The target is an HTH TetR-type domain-containing protein from Mycobacterium, and the sequence used may cover only one domain of it. The binding site is mostly helical, combining the start of the chain with helices farther along, and it mixes hydrophobic and charged side chains.

Target sequence: MDSFETLRDLLTDESATDAISERILAAAAELVGRHGDEQTTMAAIAEKAGVGRATVFRRFGSKQEILDRALMRELRILTLALQDSAATADTAAAAVIECLVLTMRAMRSRPLLRRLAQLEPEKLIAFMRLRRPPVLVLWRSMHTSIMESFETTQLDPWMRSALADMLVHLTLGYSVVPESSIDLQNGEQLRTALALVVTPVLG

Starting nanobody: QVQLQESGGGLVQPGGSLRLSCAASGSGIGLSSVGWYRQAPGKQREPVAISLSRGKTEYAEPVKGRFTISRDNAQNKVYLQMNSLKPEDTAVYYCWLLRTEELELSWGQGTQVTVSS

Computed backbone of the complex, before any changes:
Amino acid sequence: MDSFETLRDLLTDESATDAISERILAAAAELVGRHGDEQTTMAAIAEKAGVGRATVFRRFGSKQEILDRALMRELRILTLALQDSAATADTAAAAVIECLVLTMRAMRSRPLLRRLAQLEPEKLIAFMRLRRPPVLVLWRSMHTSIMESFETTQLDPWMRSALADMLVHLTLGYSVVPESSIDLQNGEQLRTALALVVTPVLG
Amino acid sequence: QVQLQESGGGLVQPGGSLRLSCAASGSGIGLSSVGWYRQAPGKQREPVAISLSRGKTEYAEPVKGRFTISRDNAQNKVYLQMNSLKPEDTAVYYCWLLRTEELELSWGQGTQVTVSS
Repeated sequence: MDSFETLRDLLTDESATDAISERILAAAAELVGRHGDEQTTMAAIAEKAGVGRATVFRRFGSKQEILDRALMRELRILTLALQDSAATADTAAAAVIECLVLTMRAMRSRPLLRRLAQLEPEKLIAFMRLRRPPVLVLWRSMHTSIMESFETTQLDPWMRSALADMLVHLTLGYSVVPESSIDLQNGEQLRTALALVVTPVLG
Repeated sequence: QVQLQESGGGLVQPGGSLRLSCAASGSGIGLSSVGWYRQAPGKQREPVAISLSRGKTEYAEPVKGRFTISRDNAQNKVYLQMNSLKPEDTAVYYCWLLRTEELELSWGQGTQVTVSS
């Protein structure tokens, strides 16, 4: 997988972000994750970010723009972490499993992602379907790139794409409906369960 | 929370060299991905170099062979050695760091590099 090309794609789309904008987006993600969109004002975001209200308005224009970009920032962070995690793995199966575990953990632990998945899933679904390009397409591409980088997989391109698609949908399902016979908070149990599906196919 | 401070920017003649440094404080960088961006006036920000946590590196095509990213995990520093500098390399250079387990992304404030006669 070419981490540089994936990062360039994310940065080109809307990521000319300086340190001040990063503070604003991080503050927004935390406040909205804890209190919800309705309870979070641009003034509160500015205060938490340590900047003036005018600065927030000038850079983003609206709370909705801040929230959209905060979600994209979460995707960028997750993408970088997935690329690093995949690069430390010895096999395609291990890389995919660790990326799935990391994604499921992020969906449970990062305030904005957790709120959307658990309390406002309709907003998460709308974001994933309506954003251009669709978030699910980017997410699926990332997994196919991981599989391709290991050369040990025997799957043809269609099979790699189909597997990646199924795993992304599986991950989304567990994120919005976490009730499961698998203890999703137990990393070893989760890895073992994912290995039942992934290891026979990818090695 | 990791804080980042760049240094080493400045004015240099074409063909010259500079070494940028990025000091991280707050925690060690051994479990982090790190990298450099740049933004020239009137252009989009672009990635320059990445060092993943286990040391794999990647470079943008315009800088391959001329720039080298490195890291000193013991001193919590990231470097960008820039050789054979061209006027097209003129930009503000930013370091970034992602702590991969905590999913914490940090940015520096940038350092200006100007390549001109």

Residues are numbered sequentially along each chain, not by an antibody scheme. All structures and effects here were computed, and none was confirmed by experiment.

In the starting model, the nanobody's framework lay against the target's F4, R8, L11, T17 and E22. CDR1 and CDR2 met target D84, while CDR3 touched I77, L80, A81, D84 and R110. Each design was built on and compared with the working design, the best one up to that point.

## Design 1: S53K

S53K, in CDR2, was predicted to diminish binding sharply. Serine had hydrogen-bonded to target D84 through both side chain and backbone. Lysine kept the backbone bond, formed a salt bridge with D84 and packed against D84 and T88. These contacts look favorable and do not explain the loss.

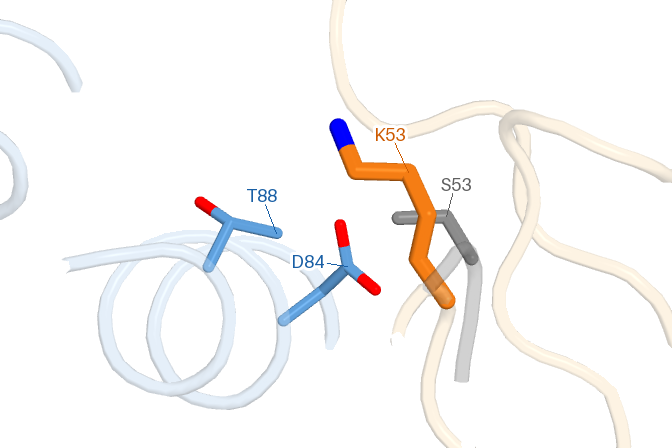
S53K beside target D84 and T88, with the old side chain in gray, the new one in orange and target residues in blue. Dashes in these pictures mark polar contacts in a single prediction; the text counts only contacts that most of the models share.

## Design 2: S33T

With S33T, in CDR1, predicted binding was essentially unchanged. Threonine adds a methyl group but retains a hydroxyl, and it hydrogen-bonded to target D84 as serine had. The mutation was not kept.

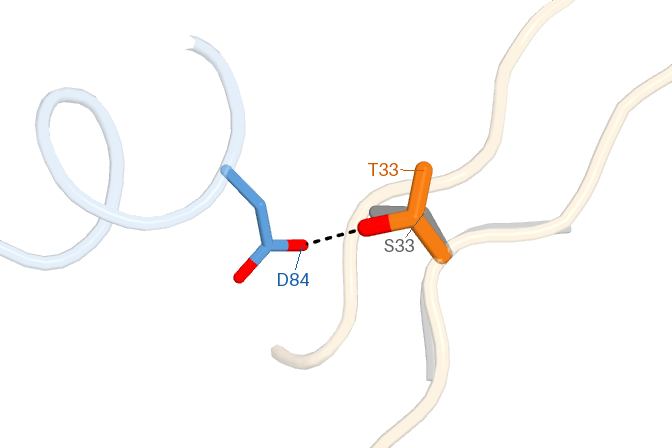
S33T beside target D84.

## Design 3: L98Y

L98Y, in CDR3, was expected to reduce affinity greatly. Leucine had rested on target L80 and A81, whereas the tyrosine variant could not be placed reliably. The ring may have been too bulky, but no dependable contacts were available to show this.

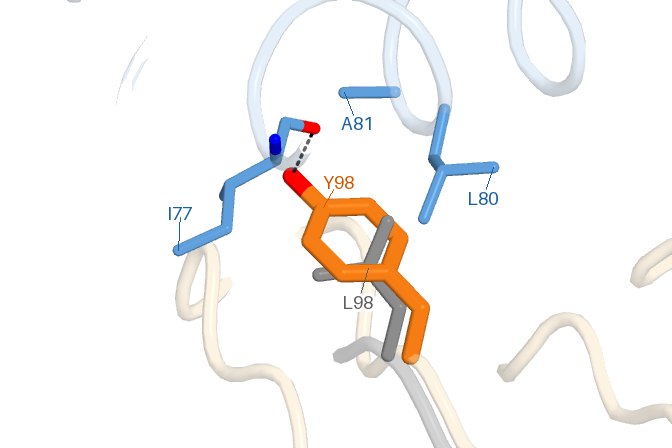
L98Y with target I77, L80 and A81.

## Design 4: S53R/R99L

S53R/R99L came out ahead in the prediction and became the working design. Arginine at 53 made the contacts lysine had made, including the salt bridge to target D84, and also hydrogen-bonded to S85. Its guanidinium group can donate hydrogen bonds over a wider span than lysine's amine. Position 99, in CDR3, had no stable target contact before or after, but the gain cannot be assigned to either mutation alone.

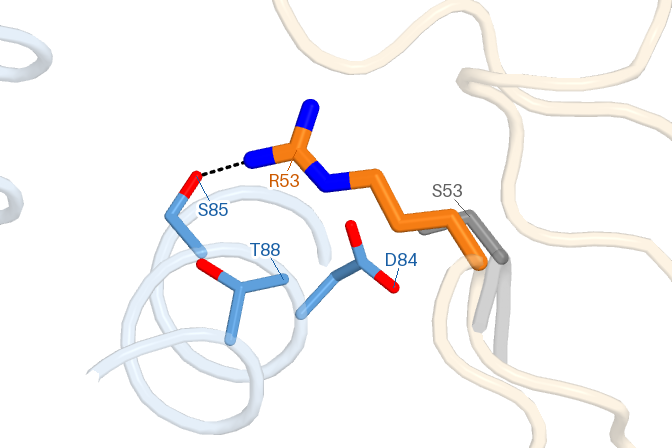
S53R with target D84, S85 and T88.

## Design 5: S33T

On this new background, S33T was predicted to boost binding, and it was carried forward. Both residues again hydrogen-bonded to target D84, so the contacts do not account for the gain. A mutation that made no difference earlier can be worth retesting once its neighbors change.

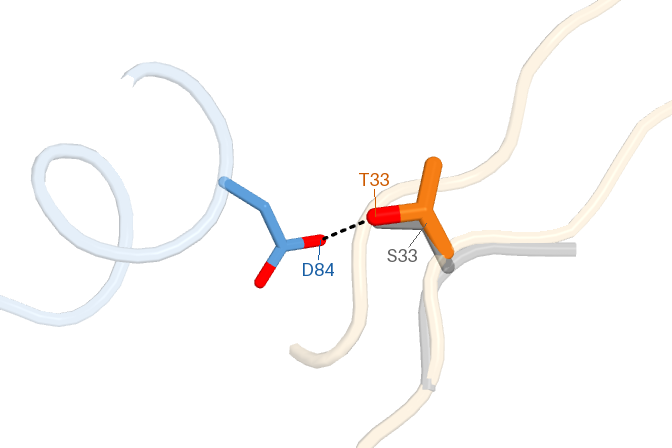
S33T and target D84.

## Design 6: L52P/Y59W

L52P/Y59W, both in CDR2, fell far behind in the prediction. Leucine at 52 had packed on target D84, while proline touched A87 instead, and binder R53 lost its contacts with S85 and T88. Position 59 only grazed target F4 with either ring. Proline may have distorted the loop, though its effect was not isolated.

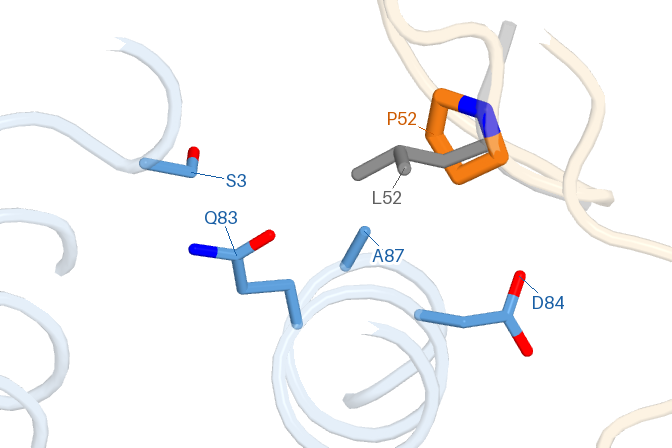
L52P among target S3, Q83, D84 and A87.

## Design 7: L52A

Predicted binding was much reduced by L52A. Alanine scarcely reached target D84 and A87, and binder R53 again lost its bond to S85. Position 52 seemed to need a side chain long enough to lie against D84.

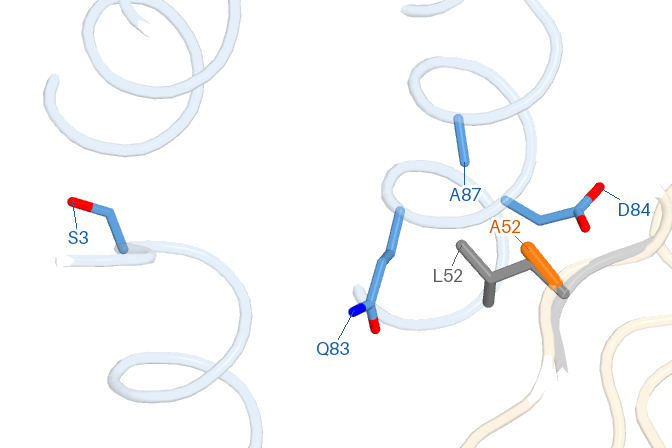
L52A among target S3, Q83, D84 and A87.

## Design 8: L98M/L103F

The CDR3 pair L98M/L103F was predicted to diminish binding substantially. Methionine kept leucine's packing on target L80 and A81. Phenylalanine at 103 retained target L78 and R110 and added A81, L102 and A106, while binder I50 came off target L7. Broader contact did not mean a better predicted fit, and neither mutation can be singled out.

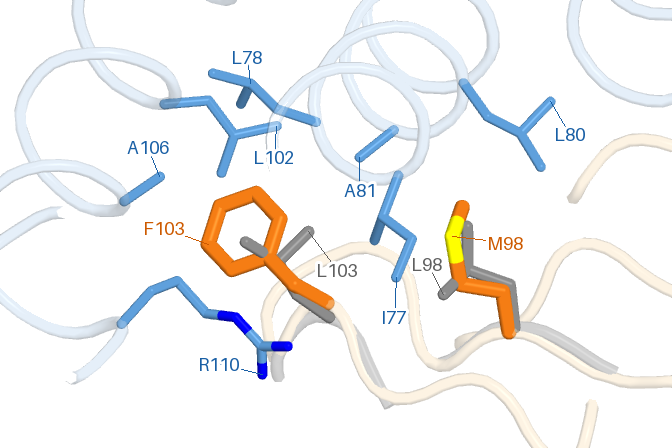
L98M and L103F with target I77, L78, L80, A81, L102, A106 and R110.

## Design 9: L52Y/T100S

L52Y/T100S was expected to reduce affinity. Tyrosine spread from target D84 onto Q83 and A87, and binder R53 lost its bond to S85. In CDR3, serine at 100 replaced threonine's packing on A81 and D84 with a hydrogen bond to D84. Extra bulk at 52 did not appear sufficient, although the pairing leaves the cause open.

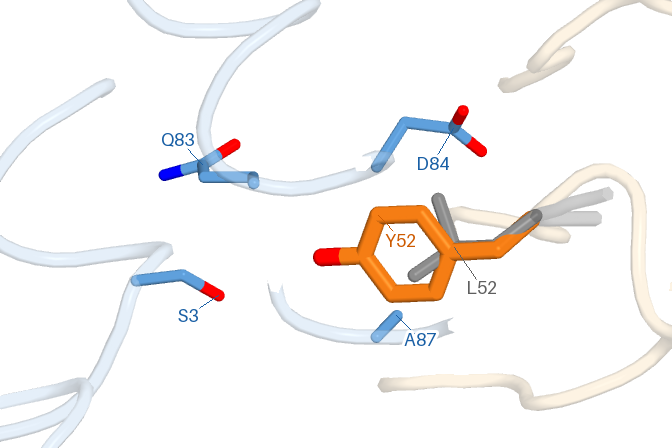
L52Y among target S3, Q83, D84 and A87.

## Design 10: E58R

E58R, in CDR2, came out far behind in the prediction. Glutamate had sat close to target D2, a like charge, so reversing it might look attractive. However, glutamate had also accepted a hydrogen bond from the backbone of F4, which an arginine side chain cannot do. Arginine bonded to S3 and still packed on F4, but the lost backbone bond, along with binder R53's lost contacts with S85 and T88, may have mattered more.

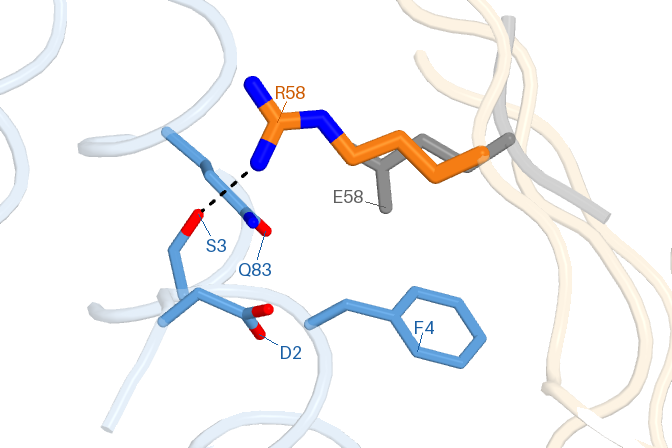
E58R with target D2, S3, F4 and Q83.

## Design 11: T33K

T33K was predicted to diminish binding severely. Threonine's hydrogen bond to target D84 disappeared, and lysine reached past it to bond with S3 and the backbone of L80. It packed on D84 without forming a salt bridge, while binder L52 lost its packing there. The chain was probably too long for this spot.

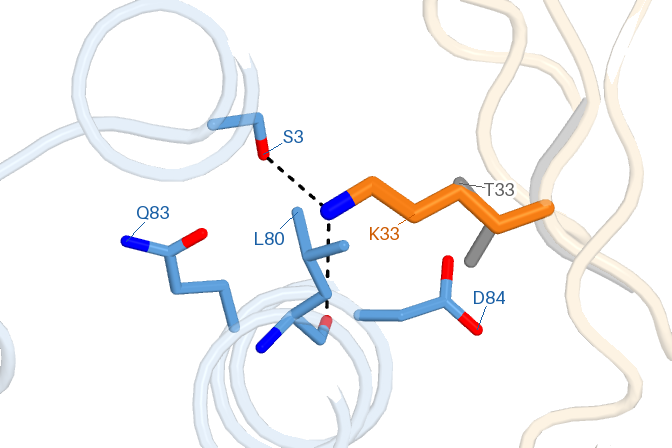
T33K with target S3, L80, Q83 and D84.

## Design 12: L52R

L52R was expected to enhance affinity, and it joined the working design. Arginine preserved leucine's packing on target D84 and added a salt bridge to it, packing on A87 and a hydrogen bond to S3. Binder T33, L98 and T100 also gained contacts with D84, although R53 gave up some of its hold on D84 and its bond to S85. Arginine plausibly supplied both reach and a complementary charge, a combination that proline, alanine and tyrosine lacked.

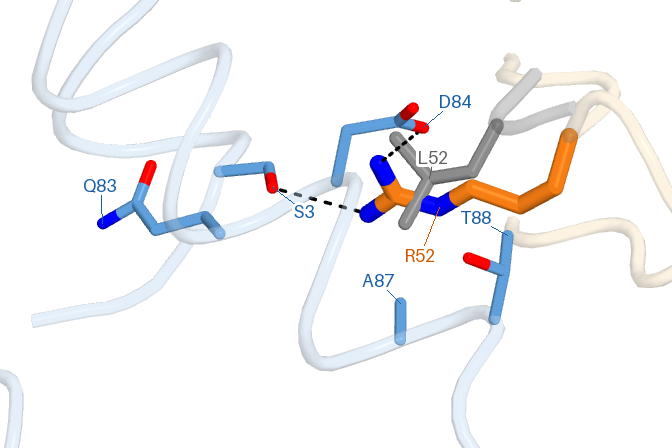
L52R with target S3, Q83, D84, A87 and T88.

## Design 13: T100S

T100S alone left predicted binding about the same and was not adopted. Serine kept the hydrogen bond to target D84 and the packing on A81, losing only the packing on D84. The methyl group seemed dispensable on this background.

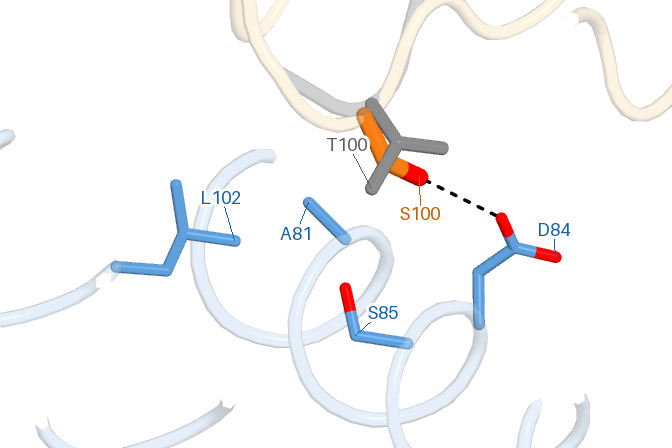
T100S with target A81, D84, S85 and L102.

## Design 14: W96Y/L103M

Predicted binding was reduced by W96Y/L103M, both in CDR3. Tryptophan had packed on target L7, but the smaller tyrosine found no lasting contact. Methionine kept leucine's partners and added target I77 and a backbone hydrogen bond to R110. Meanwhile, framework Y37 and R45 lost packing on target L11, and P47 on F4. Looser hydrophobic packing may explain the decline, though the mutations were not tested separately.

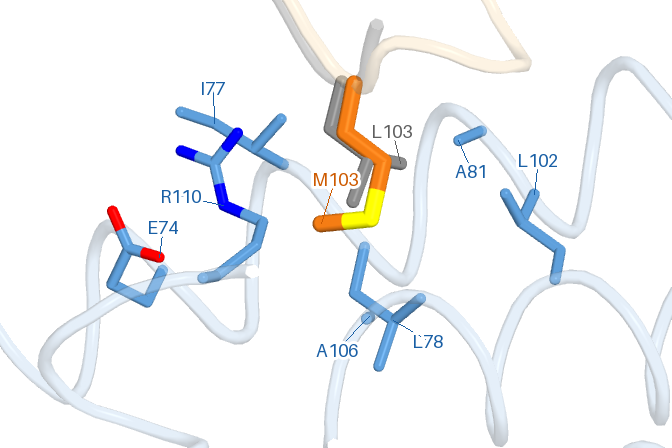
L103M with target E74, I77, L78, A81, L102, A106 and R110.

## Design 15: T33I

T33I came out behind in the prediction. Isoleucine is branched like threonine and still packed on target D84, but it has no hydroxyl to bond with the carboxylate. Binder T100 also lost its hydrogen bond to D84. Together with the serine and lysine variants, this suggested that position 33 suited a small hydroxyl-bearing residue.

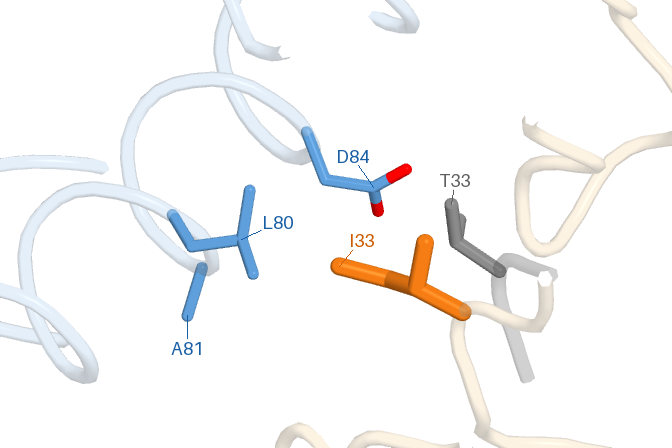
T33I with target L80, A81 and D84.

## Design 16: K56L/Y59R

K56L/Y59R, both in CDR2, was predicted to diminish binding. Lysine at 56 had donated a hydrogen bond to the backbone of target A87, whereas leucine could only pack against T88. Position 59 still just brushed F4, and binder R52 and L98 lost packing on D84. The missing bond is a plausible cause, but Y59R may also have contributed.

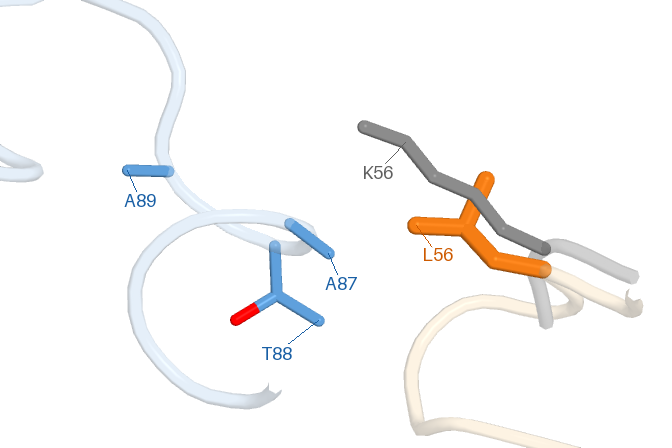
K56L with target A87, T88 and A89.

## The resulting nanobody

Design 12 was the best overall, carrying S33T/L52R/S53R/R99L. Its predicted binding was far better than that of the starting nanobody, and its interface was modelled with confidence.

Final sequence: QVQLQESGGGLVQPGGSLRLSCAASGSGIGLSTVGWYRQAPGKQREPVAISRRRGKTEYAEPVKGRFTISRDNAQNKVYLQMNSLKPEDTAVYYCWLLLTEELELSWGQGTQVTVSS

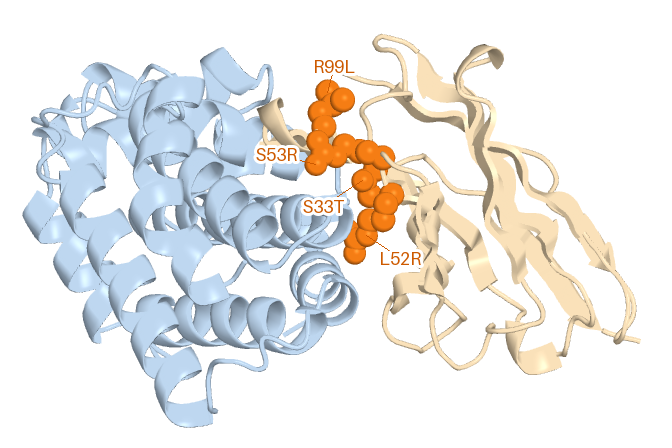
The final complex, with the target in pale blue, the binder in pale orange and side chains that differ from the start as orange spheres.

The predictions favored a polar cluster around target D84: arginines at binder 52 and 53 for salt bridges, threonine at 33 for a hydrogen bond, and threonine or serine at 100. Beside it, binder R54 and K56 bonded to the backbone of target T88 and A87.

Hydrophobic packing carried much of the rest. Binder Y37, P47, I50, W96 and W107 covered the patch formed by target F4, L7 and L11, with E58 also lying against F4. The CDR3 leucines at 98, 103 and 105 met the surface around target I77, L78 and L80, and binder E101 paired with target R105.

The predictions disfavored lysine at 33 or 53, isoleucine at 33, alanine at 52, arginine at 58 and tyrosine at 98. Proline or tyrosine at 52, and replacements of W96, L103 or K56, fell behind only in pairs, so those warnings are less certain. Positive charge near D84 was favored only with a suitable side chain in a suitable position.